Designing a minibinder against Acinetobacter phosphohistidine phosphatase

The target was phosphohistidine phosphatase from Acinetobacter, possibly one domain of it: MDDNSILLGDPVVYRDDIQDSDEIGVVTNACVNNFKVLWNDEPKSKTEIYEHLRPARQDEVDAQCRQVDKNAIT

The starting design was a 78-residue minibinder: SLVKRKIRILEKKVEELLRDPGRDPEEVLEEFSRSIGEKNIRIKTYFMRLIILIQENADPRIIRSQYREVVELIRKNN

This is the structural model for those sequences.
Amino acid sequence: MDDNSILLGDPVVYRDDIQDSDEIGVVTNACVNNFKVLWNDEPKSKTEIYEHLRPARQDEVDAQCRQVDKNAIT
Amino acid sequence: SLVKRKIRILEKKVEELLRDPGRDPEEVLEEFSRSIGEKNIRIKTYFMRLIILIQENADPRIIRSQYREVVELIRKNN
């Protein structure tokens, strides 16, 4: 079921199960199997596998960072 | 003021893009972000959407509306 609709220009974060970063970024290029994302803490876009990303929620945009859902993790 | 400087930079980038619409959107956004030191993701996402609208030759009224949104976001966040 592929209902993850990340498009060029969308705000994204790493999925909650990826522990390395709570940064938020914007999609700068959308390819068949990957995205390029300009993360807020980086000067240049990085290639990301689409499986590692999810759309940022409004609360994450407001906070300027990933907000891991405590109930979903446990 | 800082707001006026950021809006002037935005204006200049839009003018450059209108003259050379084949530019890589990734490069345009990176240059914009670096020029204003912007960390607000909403400003970046709205500017990216403005780039896309210009490059797709969207209705000028839609482009102007999106441009206004970017300006308002800059004002609200400074």

The site lay across the target's strands and neighbouring loops. It offered nonpolar surface at L8, I24, V26, L38 and V61, alongside polar groups at D10, T28, K36, N40, S45 and Q64. The binder met it with its second and third helices and the loop between them. All structures and binding effects here are model predictions, not experimental findings.

1. The first variant was E30K/M48Q. Binder E30, in helix 2, had rested against target L38 and K44 and hydrogen-bonded to target S45, while M48, in helix 3, had covered target L8, G9 and T28. Predicted affinity fell sharply, and the starting design remained the running best. The variant could not be placed reliably on the target. Reversing a charge and making a packing residue polar could each have hurt.

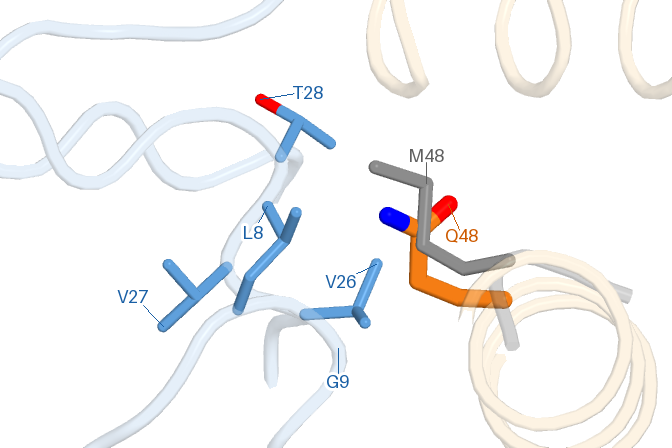
Binder M48Q, with the old side chain in gray, the new one in orange and target L8, G9, V26, V27 and T28 in blue. Throughout, dashed lines are the polar contacts of just the one model drawn; the text follows the consensus of the predictions, so the two can differ.

2. R42A/T45S changed helix 3, where R42 had touched target V61 and formed a salt bridge with target D62, and T45 had leaned on target P11 and V26. Predicted affinity increased, making this the running best. A42 only grazed target V61 and Q64, while binder S45 hydrogen-bonded to the backbone of target G9. The smaller side chains may have let the helix settle more comfortably, though neither substitution was tested alone.

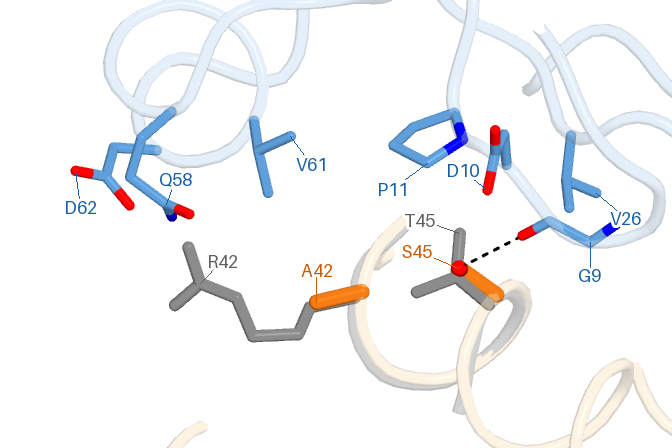
Binder T45S and R42A with target G9, P11, V26, V61 and D62.

3. I43V/D59S altered a helix 3 residue and a loop residue, neither in steady contact with the target. The predicted effect was neutral, so the pair was not kept. The replacements also stayed off the interface, which probably explains the result.

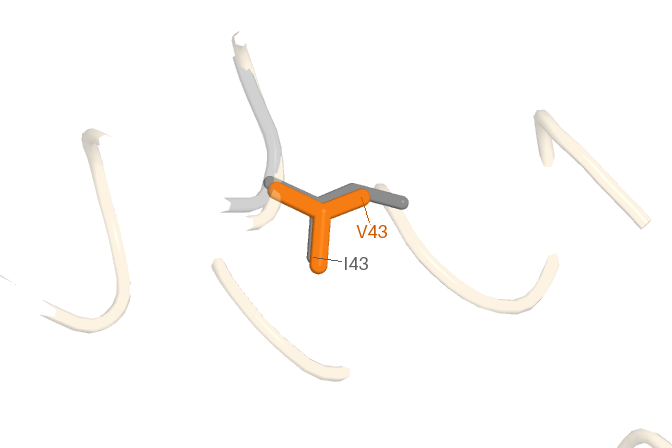
Binder I43V, with no target residue close enough to draw.

4. In K13F/K44T, K13 of helix 1 had no lasting target contact, whereas binder K44 of helix 3 had hydrogen-bonded to target N40. Predicted affinity was about the same, and the running best stood. F13 found no partner, and T44 packed against target V26. Either that packing offset the lost hydrogen bond, or the bond had contributed little.

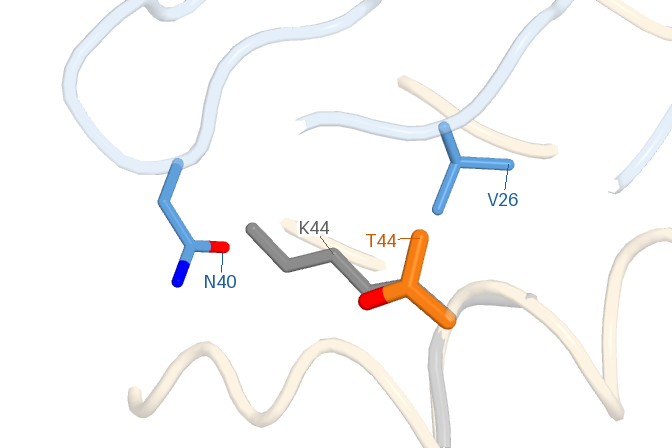
Binder K44T with target V26 and N40.

5. E26D/L29I made conservative substitutions in helix 2. E26 had lain against target T28, K36 and S45, forming a salt bridge with that lysine, and L29 had touched target L38. The variant was predicted to bind about as well as the running best and was set aside. D26 kept the salt bridge and hydrogen-bonded to target T28, while I29 reached target T28 and L38. A shorter acid and another aliphatic residue apparently did the same jobs.

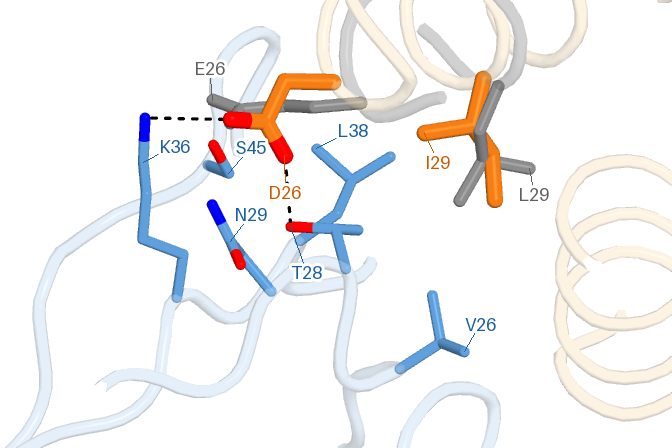
Binder E26D and L29I with target T28, K36, L38 and S45.

6. L29H/K39A replaced the leucine against target L38 and a loop lysine whose backbone had hydrogen-bonded to target N40. The predicted effect was strongly negative, and both were discarded. H29 contacted target T28 instead, A39 only brushed target N40 and Q64, and the binder's own N40 gained a hydrogen bond to target Q64. That gain apparently could not replace the nonpolar packing and the original loop bond.

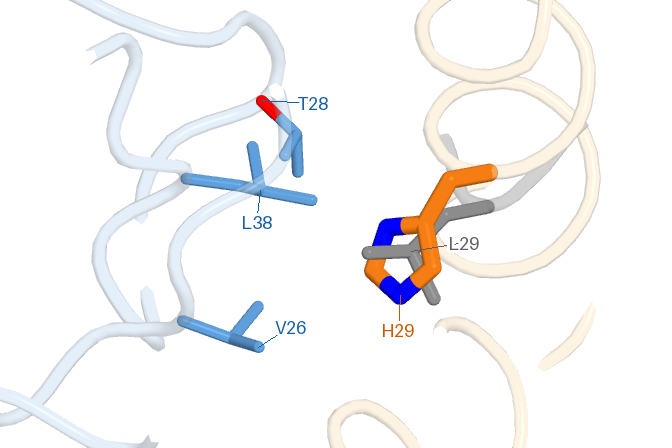
Binder L29H with target V26, T28 and L38.

7. E26D/I52L shortened the acid paired with target K36 and reshaped the helix 3 residue resting on target L8. Predicted affinity held roughly level, leaving the running best in place. D26 retained the salt bridge, touched target T28 and hydrogen-bonded to target S45. L52 still met target L8, and binder L29 added contact with target V26. Both edited positions seemed to tolerate a new shape with the same chemistry.

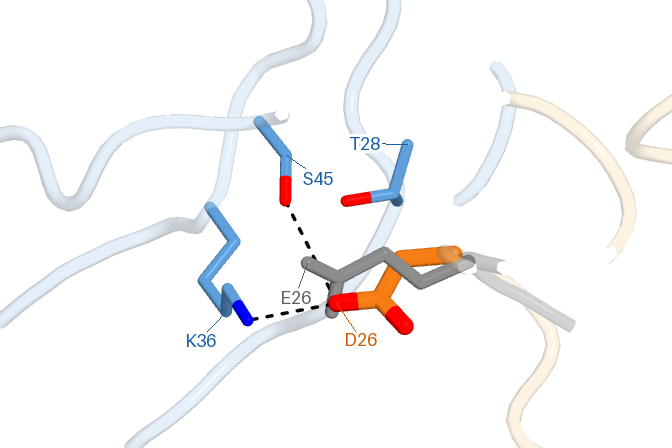
Binder E26D with target T28, K36 and S45.

8. K39Y/M48E changed the loop residue bonded to target N40 and the methionine lying over target G9 and T28. This variant was predicted to bind far worse and was dropped. No dependable bound arrangement emerged. Burying a charge where methionine had packed, close to target D10, is a plausible cause, although the tyrosine may have contributed.

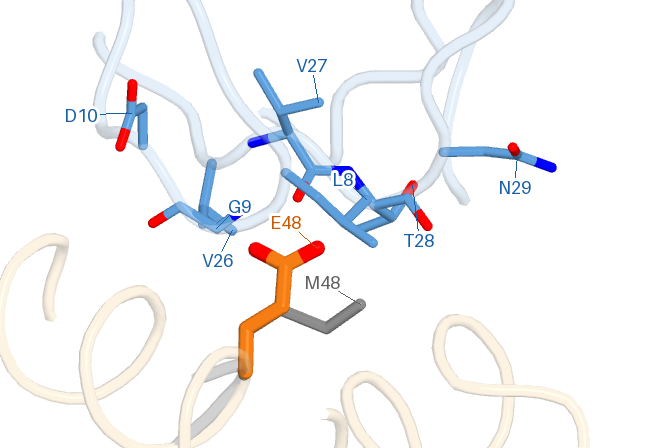
Binder M48E, laid onto the earlier design's pose, with target L8, G9, D10 and T28.

9. E26T/I41Y replaced the salt-bridge partner of target K36 along with I41 of helix 3. That isoleucine had nestled among target I24, G25, V26, V61 and Q64, its backbone hydrogen-bonding to the glutamine. Predicted affinity decreased steeply, so the running best was unchanged. The variant's position was too uncertain to assign contacts. Tyrosine may have been too bulky for the space, and threonine could not supply a salt bridge.

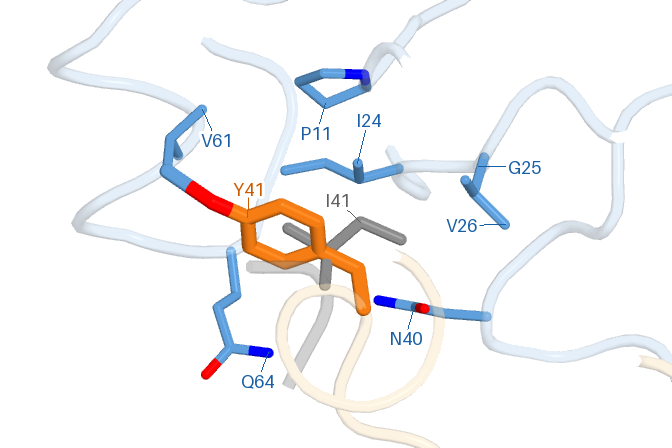
Binder I41Y with target I24, G25, V26, V61 and Q64.

10. L29H/K39L returned to the residues that packed against target L38 and bonded to target N40. Predicted affinity fell, and the variant was not kept. H29 again met target T28 in place of L38, but L39 preserved the backbone bond to target N40. Since L29H/K39A differed only at position 39, leucine was predicted to serve better there than alanine, perhaps because that bond survived.

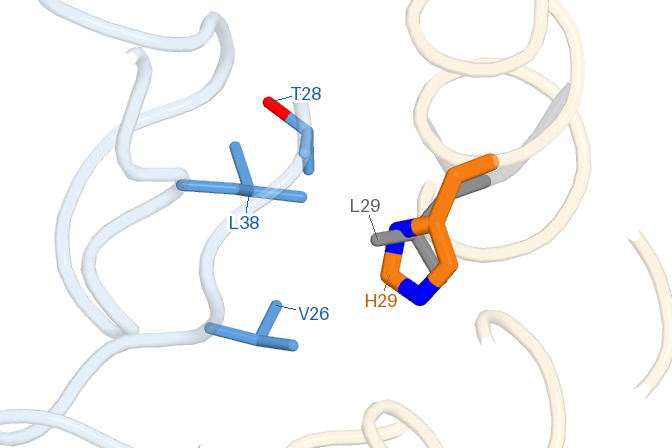
Binder L29H alongside target V26, T28 and L38.

11. E30F/K39H put rings in place of E30, which had engaged target L38, K44 and S45, and K39, the partner of target N40. The predicted effect was negative, and the running best stayed. H39 maintained the backbone bond, but F30 touched only target P43, and binder E26 lost its packing against target K36. Phenylalanine cannot reproduce glutamate's hydrogen bonds to target S45, making it the likelier cause.

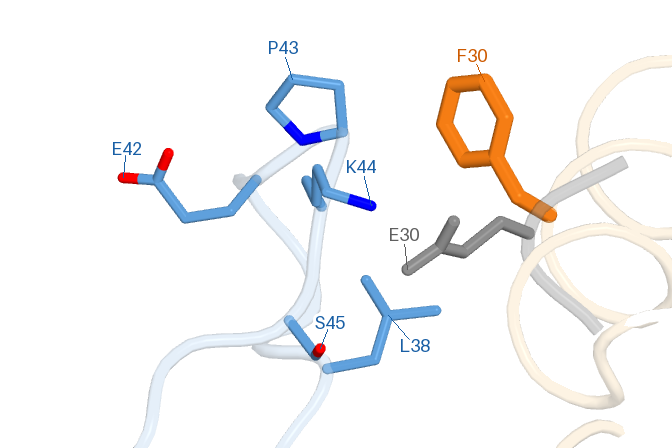
Binder E30F with target L38, P43, K44 and S45.

12. E30Y/I41Y substituted tyrosine for both the glutamate bonded to target S45 and the isoleucine seated among target I24, V26 and V61. Predicted affinity fell a long way, and neither was retained. No trustworthy placement was found. Crowding at position 41 and disrupted hydrogen bonds at position 30 would both fit the earlier variants.

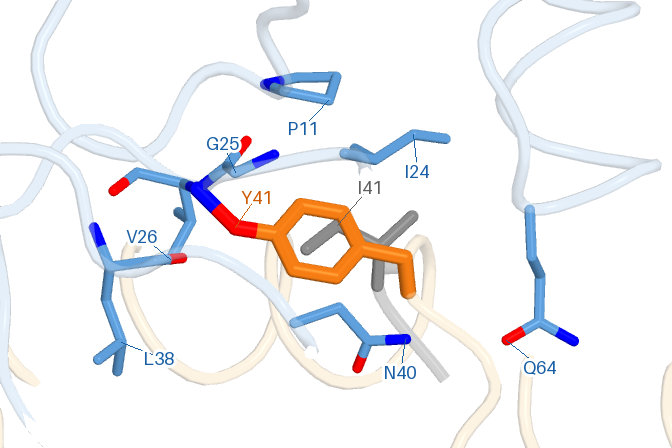
Binder I41Y with target I24, G25, V26 and Q64.

13. S33V/I52V changed S33, a helix 2 residue without steady target contact, and I52, which had touched target L8. Predicted affinity rose, and both joined R42A/T45S in the running best. V33 lightly brushed target L38, while V52 stayed against target L8. Extra nonpolar surface near target L38 may have helped, but such small contact changes neither explain the gain nor show which valine mattered.

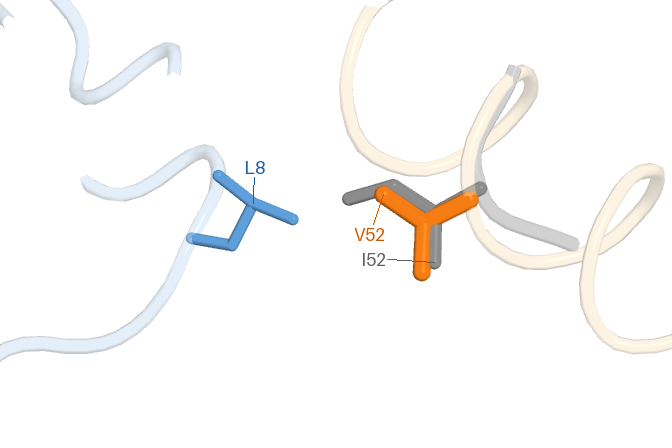
Binder I52V with target L8.

14. K12E/V71A altered residues in helices 1 and 4 that lay off the interface. Predicted affinity was essentially unchanged, and the pair was left behind. Neither new residue engaged the target, so the charge reversal was probably too remote to matter.

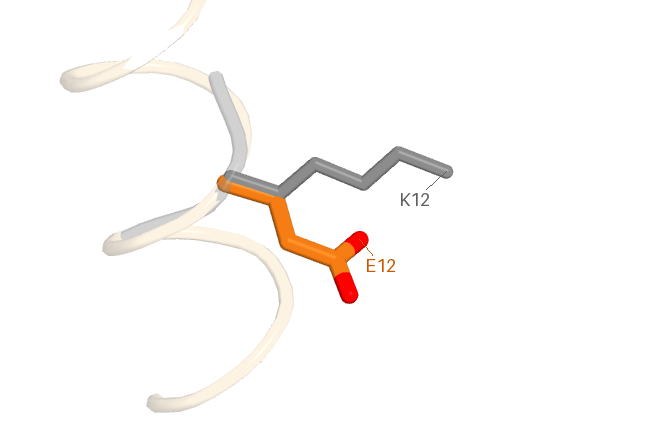
Binder K12E, with no target residue near enough to show.

15. E31K/K44P replaced E31 of helix 2, which had no regular target partner, and binder K44, which had hydrogen-bonded to target N40. The variant was predicted to bind much worse and was rejected. K31 made no steady contact and P44 only skimmed target V26, although binder V33 now packed against target L38 and binder N40 bonded to target Q64. Losing the lysine's hydrogen bond had been tolerated in K13F/K44T, so proline may instead have distorted helix 3. The charge reversal could also have contributed.

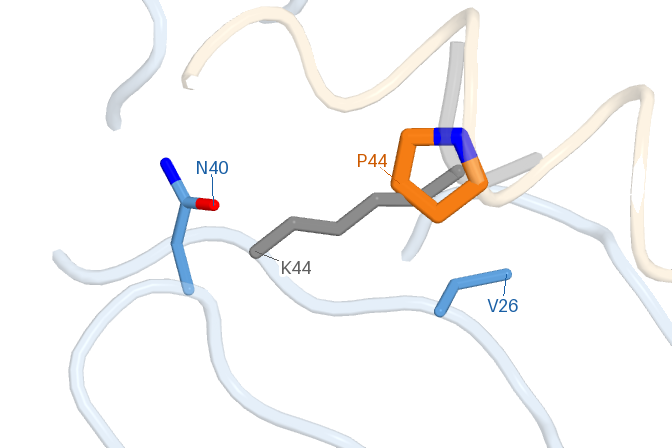
Binder K44P with target V26 and N40.

16. L2M/K4M changed the start of helix 1, where neither residue had steadily touched the target. The predicted effect was negligible, and the running best held. The methionines likewise made no lasting target contact, the likely reason for the neutral result.

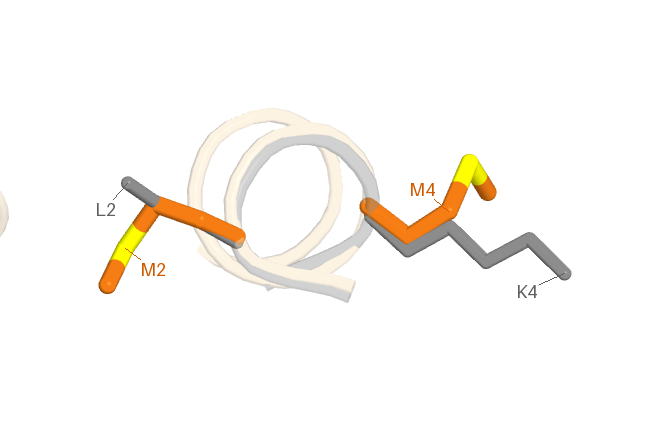
Binder L2M and K4M, with no target residue close enough to appear.

The best design overall carried S33V/R42A/T45S/I52V and was predicted to bind far better than the start, with a confidently modelled interface: SLVKRKIRILEKKVEELLRDPGRDPEEVLEEFVRSIGEKNIAIKSYFMRLIVLIQENADPRIIRSQYREVVELIRKNN

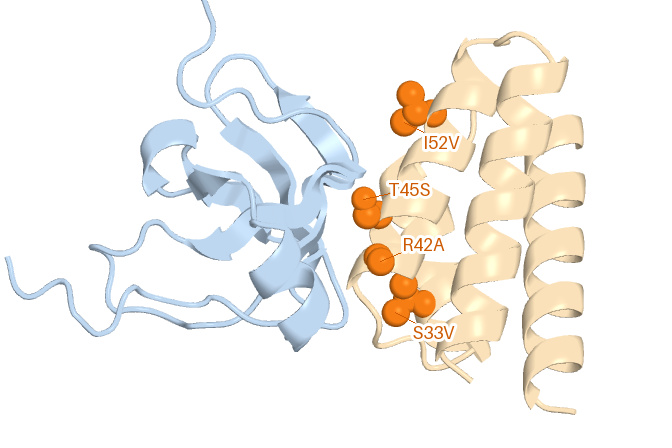
The whole final complex, with the target in pale blue, the binder in pale orange and the side chains changed from the start as orange spheres.

Against this target, the predictions favored nonpolar packing supported by polar contacts. Binder I41 sat among target I24, V26 and V61, M48 covered target G9 and T28, and leucine or isoleucine at position 29 met target L38. An aliphatic residue at position 52 suited target L8. The polar support came from either acid at position 26 facing target K36, E30 bonded to target S45, and the backbone of position 39 bonded to target N40. Binder R49 paired with target D10 but was never varied. Small residues at binder positions 42 and 45 were favored as a pair, as were valines at 33 and 52.

The predictions disfavored binders with tyrosine at 41, glutamine or glutamate at 48, lysine or an aromatic ring at 30, histidine at 29, alanine at 39 or proline at 44. Each arrived with another substitution, so individual blame remains uncertain. Together they argued for keeping the packing residues nonpolar and moderate in size, the hydrogen bonds to target S45 intact, and helix 3 free of added proline.